Design review of a minibinder against a FAS1-like dehydratase domain-containing protein

The starting design is a 65-residue minibinder with four helices, modelled against a FAS1-like dehydratase domain-containing protein. Every structure and binding effect described here comes from computation, and none has been measured in a laboratory.

Target sequence: MRFFEDLQVGQRRELGSYMFTAEEIKRFAQQFDPQRFHLDEEEGRNSLFGGLAASGWHVGSVCMKLIVADNQRLAEIARSRGEAIAVGGPSPGFRELRWLKPVLAGDTITFSSEIDSLRASASRPQWGILQARNTGTNQRGELVFSVLASAFVPRRNNG

Starting design: MDVFDMSEEDLDKFLDDYYEKFGGYNPEADFKLQMKLMAEDVDPNMLETMKKRGMDKLVDFIYGE

Modelled complex:
């Protein structure tokens, strides 16, 4: 996690990539979203998706997982340098969640986050509020996932 | 309620309620809350839709205590 004072609207970070294998798609779907087009290649091919498709909730879960992993990476870097570690707060909301294109078996999705807005909290001066657009793009350069997310971000200086 | 239109009072209540329930920042609880908030953004009745689709384990994960 980063401190509020280190953030700027328009800043973008790459969160990482994930390959949606048929095995992982079926594993998630079998547990959490057991629709035929998420479980069976033939049913997927015969669906409007045109192939074995990942659950949208699987795609969203990977995005959130990669955000957490990237925040842990940043904390480890700060710790190794003897710097203050920014401990984030919870996420109060989301807006404009879109699954824009199917994510099919064999697709690799690269996730990114771009700061959309920043707001200091007047009543809680130890916090800022970050709003970021989190996106997923496939190996063909197509946008497949988008959401506006929010989080409480620690302030280094309480004002 | 739209995140971008939350008042200072709404944000303060959210934080107070969160910390009262979980005792501090809890990454697993936050992940579940994020899934819940995303689901309700798609459809206010998403809980019922998930149940009809046989997604009981995802429902338990997101909405379970």
């Amino acid at each position: 996690m980063r401190f509020f004072e280190d953030l700027q609207v328009g800043q973008r970070r790459e969160l990482g990539s994930y390959m949606f294998t048929a095995e992982e798609i079926k594993r998630f779907a079998q547990q959490f979203d057991p629709q035929r087009f998420h479980l069976d290649e033939e049913e997927g091919r015969n669906s409007l998706f045109g192939g074995l498709a990942a659950s949208g909730w699987h795609v969203g879960s990977v995005c959130m997982k990669l955000i957490v992993a990237d925040n842990q990476r940043l904390a480890e870097i700060a710790r190794s340098r003897g710097e203050a570690i920014a401990v984030g707060g919870p996420s109060p909301g989301f807006r404009e969640l879109r699954w824009l294109k199917p994510v099919l078996a064999g697709d690799t999705i690269t996730f990114s986050s771009e700061i959309d807005s920043l707001r200091a909290s007047a009543s809680r001066p130890q916090w800022g509020i970050l709003q970021a657009r989190n996106t997923g793009t496939n190996q063909r350069g197509e946008l497949v996932f988008s959401v506006l997310a929010s989080a409480f971000v620690p302030r280094r200086n309480n004002g | 309620m739209d995140v971008f239109d939350m008042s200072e009072e709404d944000l303060d209540k959210f934080l107070d309620d969160y910390y009262e329930k979980f005792g501090g920042y809890n990454p697993e609880a936050d992940f579940k809350l994020q899934m819940k908030l995303m689901a309700e953004d798609v459809d206010p009745n998403m809980l019922e839709t998930m149940k009809k689709r046989g997604m009981d384990k995802l429902v338990d994960f997101i909405y379970g205590e």

The binder's N-terminal loop lies near the target's G93, R95 and Q131. Helix 1 sets hydrophobic side chains against the target's P90, P92 and F152, and acidic ones toward its S123 and R124. Helix 2 runs across the target's M64, F94 and L97, while helices 3 and 4 cover its W57 and F32. Each mutant is made from, and compared with, the working design, which is initially this starting sequence. Mutations always refer to the binder.

F14L/L15Q/R53D is predicted to diminish binding sharply, and the mutant cannot be placed reliably on the target. In the working design, the binder's F14 and L15 share the target's P90 and F152, and its R53 makes a backbone hydrogen bond with the target's Q35. A smaller side chain and a polar amide probably cover that hydrophobic patch poorly, although the charge reversal at 53 could also contribute.

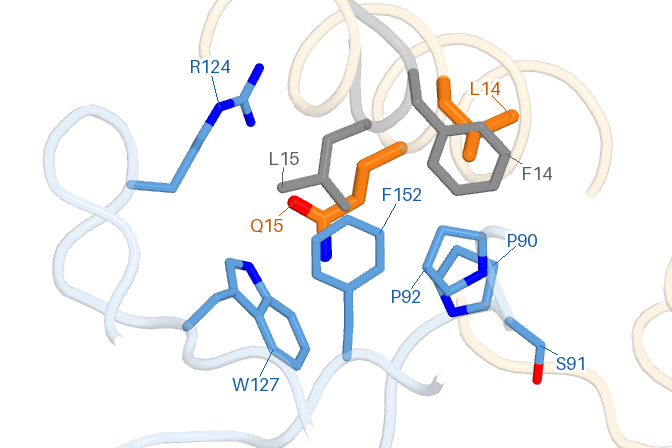
L15Q and F14L beside the target's P90, P92 and F152, with old side chains gray, new ones orange and target residues blue. The close-ups each come from a single predicted structure, whose polar contacts are dashed; the text counts only contacts that most of the models share.

With D12E/L33K, the modelled interface deteriorates and the binder's position becomes uncertain. The binder's D12 normally hydrogen-bonds to the target's S123 and forms a salt bridge with its R124, whereas the binder's L33 has no lasting contact. Glutamate keeps the charge but may overreach these partners, or the lysine may unsettle the binder itself.

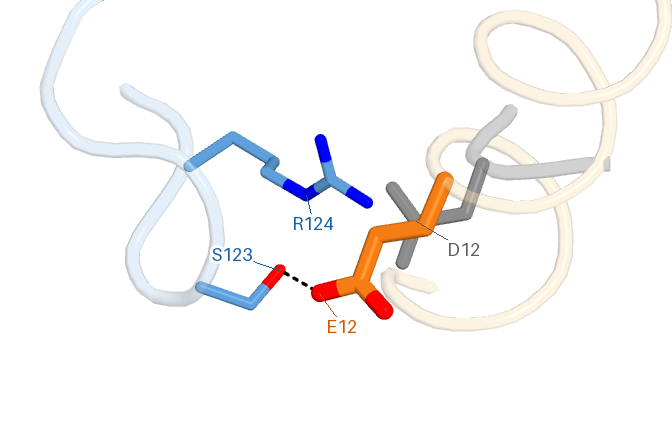
D12E near the target's S123 and R124.

L37H/L58F is computed to be favorable. Where the binder's L37 touches only the target's F94, histidine also reaches P92 and G93, and its flat, polar ring plausibly suits the exposed backbone of that loop. The binder's F58 keeps leucine's partners, the target's F32 and W57, but offers them an aromatic face. Either change could account for the gain, which comes despite a lost backbone hydrogen bond between the binder's M6 and the target's R119. This mutant becomes the working design.

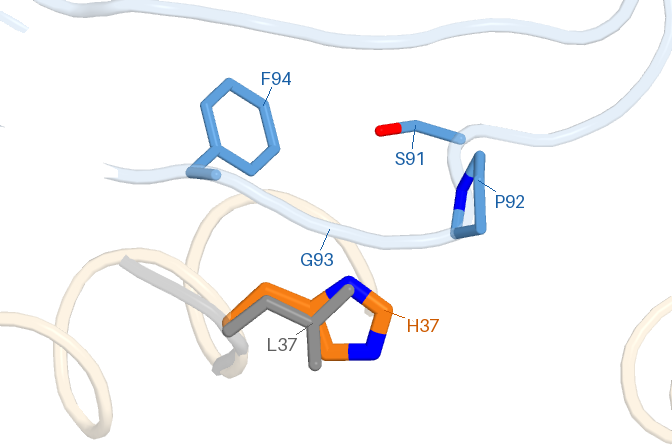
L37H along the target's S91, P92, G93 and F94.

F31Y/M35I is predicted to diminish binding. The ring at binder position 31 stays on the target's M64 but trades S61 for K65, and isoleucine at 35 meets the target's S61 where methionine meets W57. Giving up that tryptophan contact, or adding a hydroxyl beside a hydrophobic surface, may outweigh the contacts gained elsewhere, including one between the binder's M38 and the target's G60.

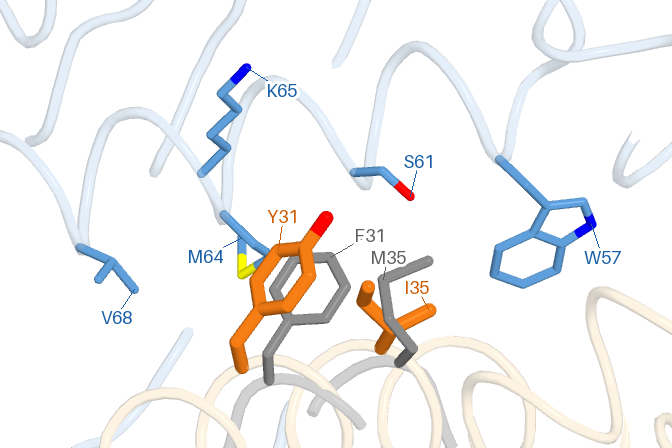
F31Y and M35I near the target's W57, S61, M64 and K65.

M1F/F4Y/K57L is computed to be unfavorable. The binder's M1 rests against the target's R119, and phenylalanine there finds no regular partner. Tyrosine at 4 hydrogen-bonds to the backbone of the target's G93, F94 and R95 but leaves A149 and S150, and the binder's V3 slips off the target's I129. Position 57 touches the target's Q31 either way. The added hydrogen bonding apparently does not repay the looser packing of the N-terminal loop.

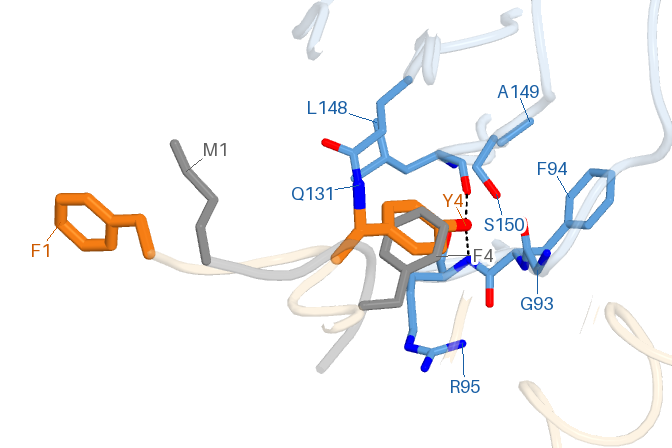
F4Y and M1F with the target's G93, F94, R95, Q131 and L148.

The modelled interface deteriorates badly with M50L/F58I, which yields no dependable binding arrangement. The binder's M50 and F58 both lean on the target's W57, and F58 also meets its F32. Shorter, branched side chains may fail to fill this aromatic corner. Since the starting design manages with leucine at 58, any harm from isoleucine would more likely reflect its shape than the missing ring alone.

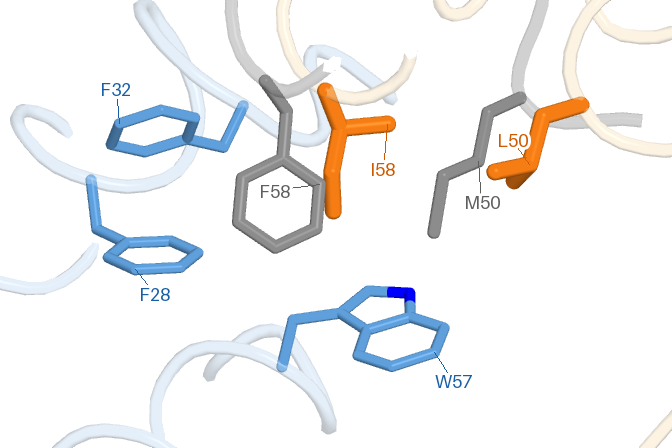
F58I and M50L by the target's F28, F32 and W57.

For D12T/Y18E, the prediction is a large loss of binding, with no settled position on the target. Threonine cannot reproduce the salt bridge from the binder's D12 to the target's R124, and glutamate puts a charge where the binder's Y18 covers the target's P90. Both are plausible costs. The two replacements tried at 12 suggest that charge and length each matter, though neither is tested alone.

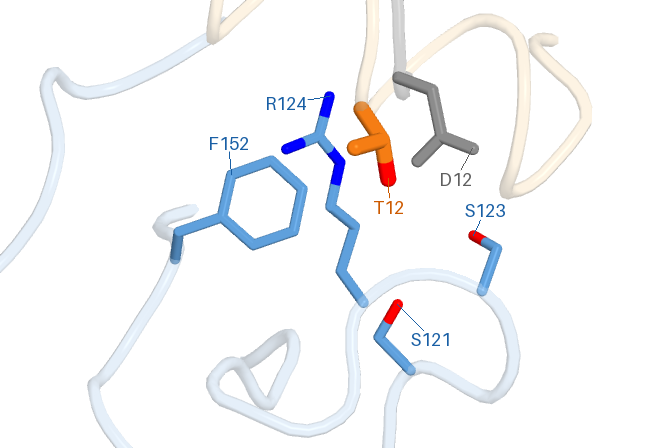
D12T beside the target's S121, S123 and R124.

D30T/D41P is computed to be strongly unfavorable and leaves the docking unresolved. The binder's D30 only grazes the target's P90 and S91, but its D41 lies against the target's R95 and hydrogen-bonds to the backbone of E96 and L97. Proline offers no equivalent side-chain bonding and could distort helix 2, making it the more obvious suspect.

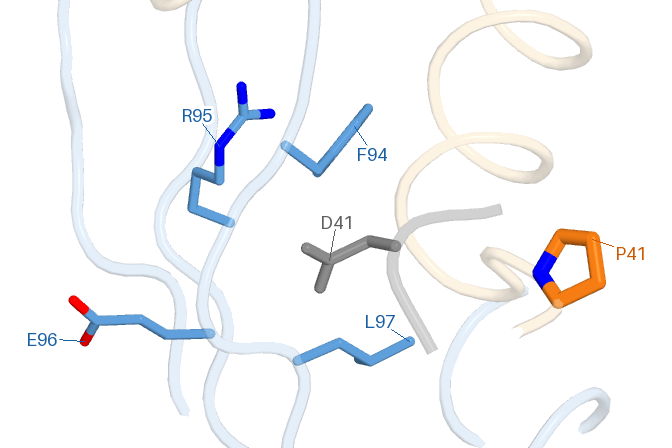
D41P, with the mutant laid onto the earlier design's pose, near the target's R95, E96 and L97.

H37A/D41Y leaves predicted binding essentially unchanged. Alanine at 37 keeps only the target's F94, while tyrosine at 41 exchanges the backbone hydrogen bonds for contact with the target's F94 and L97. The N-terminal loop also shifts, and the binder's D2 gains a salt bridge with the target's R95. These gains and losses may cancel, so an acid at 41 does not appear essential. The mutant is not carried forward.

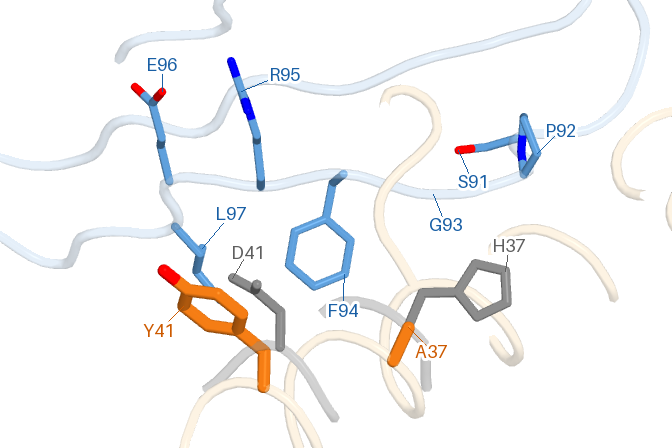
D41Y and H37A along the target's P92, F94, R95 and L97.

With E8D/D41E, the modelled interface holds about level, and the working design stays as it is. Aspartate at 8 retains the salt bridge to the target's R119 and the hydrogen bond to the A122 backbone, but loses the one to S123. Glutamate at 41 still reaches the target's R95 and E96 backbone, though no longer the L97 backbone. Keeping each acid's main partners seems sufficient.

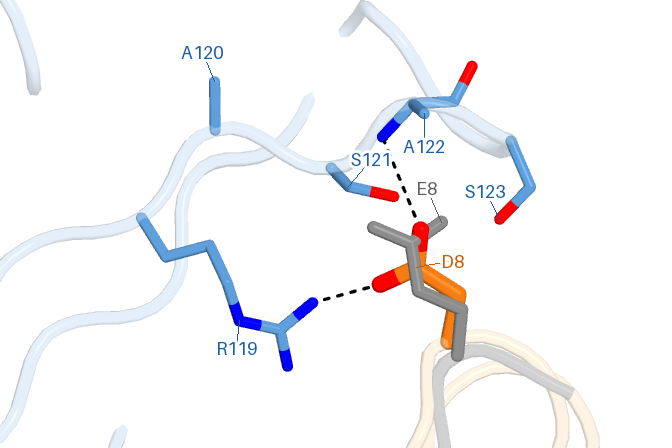
E8D near the target's R119, A122 and S123.

L15S/M55T is predicted to diminish binding severely, and no trustworthy complex emerges. The binder's L15 sits among the target's P90, W127 and F152, a hydrophobic cluster that a small, polar serine would leave poorly filled. Threonine also shortens the side chain with which the binder's M55 reaches the target's D33. The result echoes the mutant containing L15Q, but either position may be responsible.

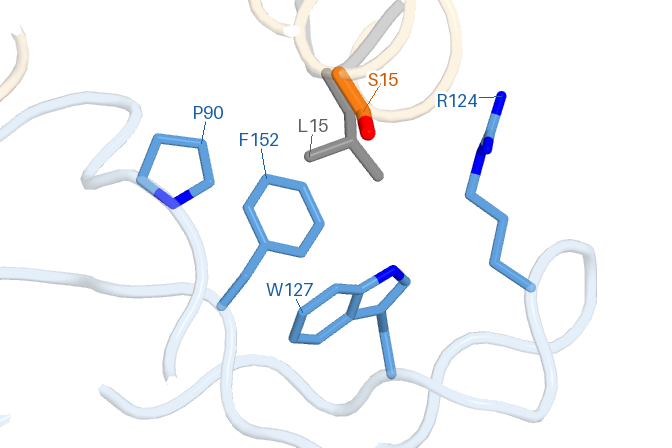
L15S among the target's P90, W127 and F152.

D41N/M55L is also computed to be highly unfavorable, with the binder's placement in doubt. Asparagine removes the charge beside the target's R95, and leucine replaces the flexible methionine next to its D33. Because the mutant with uncharged tyrosine at 41 holds level, lost charge is an incomplete explanation, and suspicion falls more on position 55.

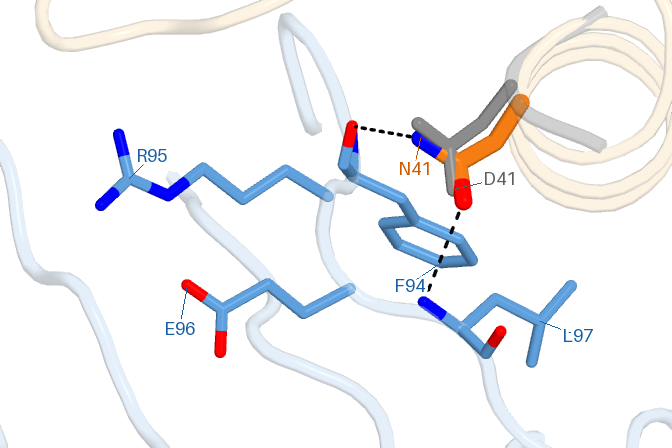
D41N beside the target's R95, E96 and L97.

L15A/Y25V/R53L makes the modelled interface deteriorate markedly. Alanine at 15 touches the target's R124 and F152 but no longer P90 or W127. Valine at 25 meets the target's G89 where tyrosine brushes G88, and leucine at 53 preserves the backbone hydrogen bond with the target's Q35. Elsewhere, the binder's M46 loses the target's W57. Together with the glutamine and serine mutants, this suggests that position 15 needs hydrophobic bulk, although every such test includes other mutations.

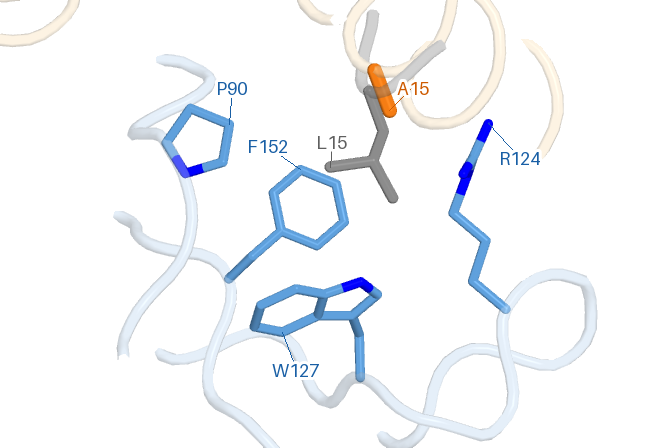
L15A with the target's P90, R124, W127 and F152.

A steep drop in binding is predicted for V3I/A39P, which finds no convincing fit. The binder's V3 contacts the target's I129 and Q131, where isoleucine would be a modest enlargement. The binder's A39 faces the target's W57 from helix 2. Proline there removes a backbone hydrogen-bond donor and may kink the helix, which seems the likelier cause.

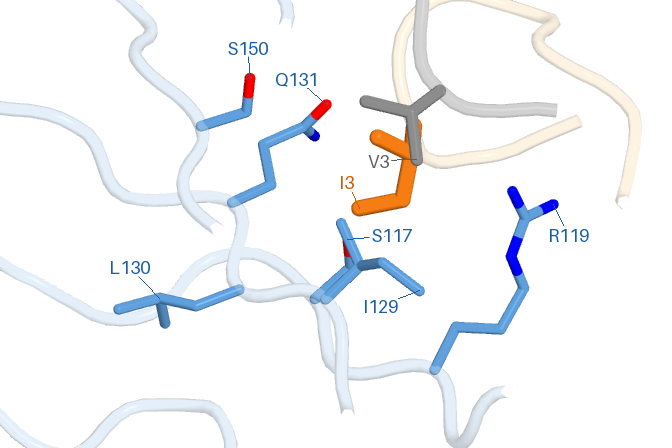
V3I near the target's R119, I129 and Q131.

F4M/Q34M is predicted to boost binding. The binder's F4 lies by the target's G93, F94, R95 and L148, whereas methionine moves to S117, L118, R119 and I129, keeping Q131 and switching its backbone hydrogen bond from R95 to R119. The binder's D2 now pairs with the target's R95. At 34, methionine drops the target's S91 but keeps M64 and F94, nonpolar partners that should suit it better than glutamine. The reseated loop and the closer chemical match may both help, and this mutant becomes the working design.

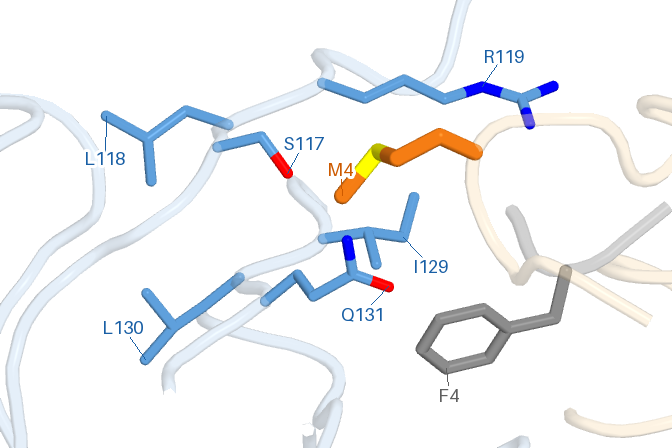
F4M, with the old binder laid onto the new pose, against the target's S117, R119, I129 and Q131.

The modelled interface improves with D30N/D41E/V42A. Asparagine at 30 remains peripheral, skimming the target's G89 and P90. Glutamate at 41 adds contact with the target's F94 and L97 and keeps the hydrogen bond to the E96 backbone, though not to that of L97. Alanine at 42 gives up the target's L97 but retains W57 and W99, and the binder's M38 gains W57. The smaller residue may let helix 2 settle closer. D41E brought no computed gain alongside E8D, so its value may depend on context. All three mutations enter the working design.

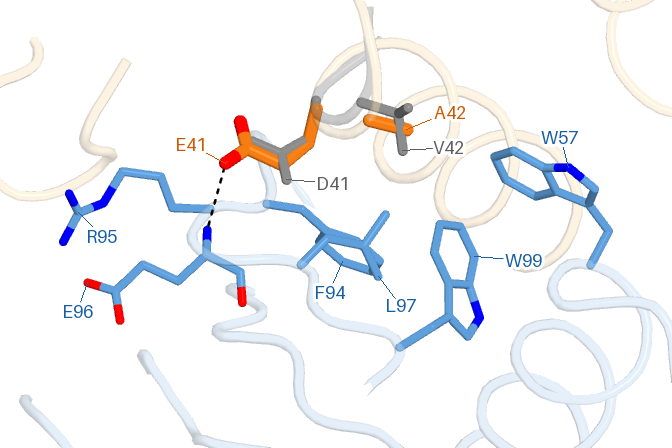
D41E and V42A by the target's W57, F94, R95, L97 and W99.

M4E/M55L is computed to be very unfavorable. Glutamate at 4 makes only a hydrogen bond to the target's Q131, abandoning methionine's packing along the strands, and the binder's V3, M4 and M6 all lose their backbone bonds to the target's R119. Leucine at 55 touches the target's P34 instead of F32, D33 and W57. A charge probably fits the first site poorly, and a shorter, branched side chain may not span the second.

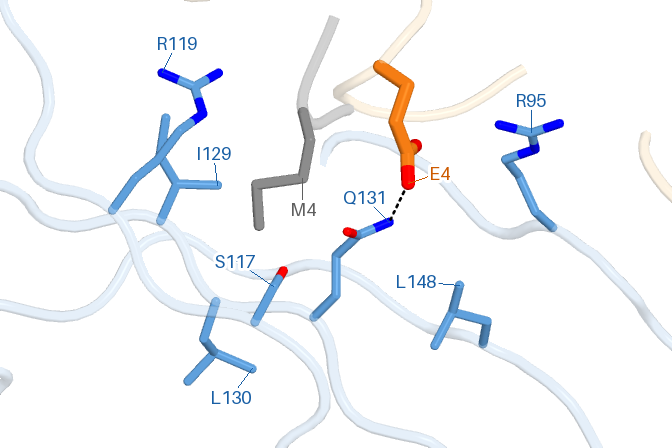
M4E near the target's S117, R119, I129 and Q131.

E8D/L47K makes little difference to predicted binding and is not kept. Aspartate at 8 again holds the target's R119 and A122 backbone while shedding hydrogen bonds to S121 and S123, suggesting those bonds are dispensable. Neither leucine nor lysine at binder position 47 makes sustained contact with the target.

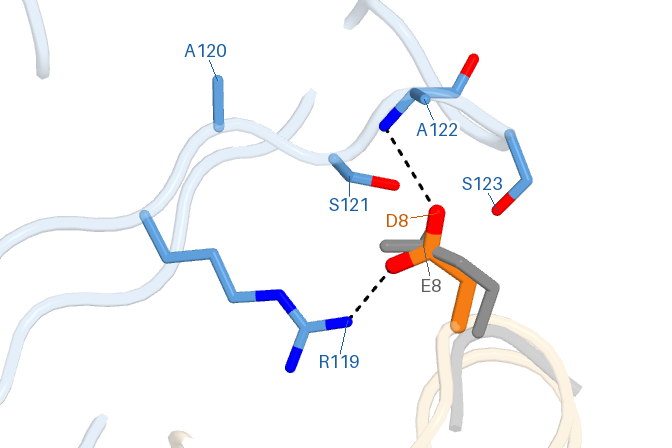
E8D beside the target's R119, S121, A122 and S123.

The best design overall is the working design carrying F4M/D30N/Q34M/L37H/D41E/V42A/L58F. It is predicted to bind far better than the start, and its interface is modelled with confidence.

Final design: MDVMDMSEEDLDKFLDDYYEKFGGYNPEANFKLMMKHMAEEADPNMLETMKKRGMDKFVDFIYGE

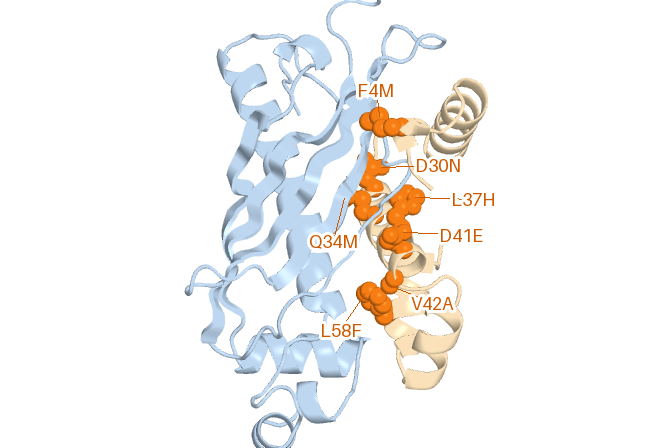
The whole final complex, with the target pale blue, the binder pale orange and side chains that differ from the start shown as orange spheres.

The predictions favor broad hydrophobic coverage with well-placed acids at its edges, though no mutation is tested alone. On helix 1, the binder's L11, F14, L15 and Y18 supply bulk over the patch formed by the target's P90, P92, W127 and F152. The target's R124 appears to prefer aspartate at binder position 12, while its R119 accepts either acid at 8. A flexible, nonpolar methionine at binder position 4 suits the strands around the target's I129.

On helix 2, the models favor the binder's F31 and methionines at 34, 35 and 38 around the target's M64 and F94. Histidine at 37 follows the target's S91 to F94 loop, and glutamate at 41 works beside a small alanine at 42. The target's F32 and W57 are well served by methionines at binder positions 50 and 55 and phenylalanine at 58.

The predictions argue against small or polar residues at binder position 15, a charge at 4 or 18, shorter branched side chains at 50 or 55, isoleucine at 58, and proline in helix 2.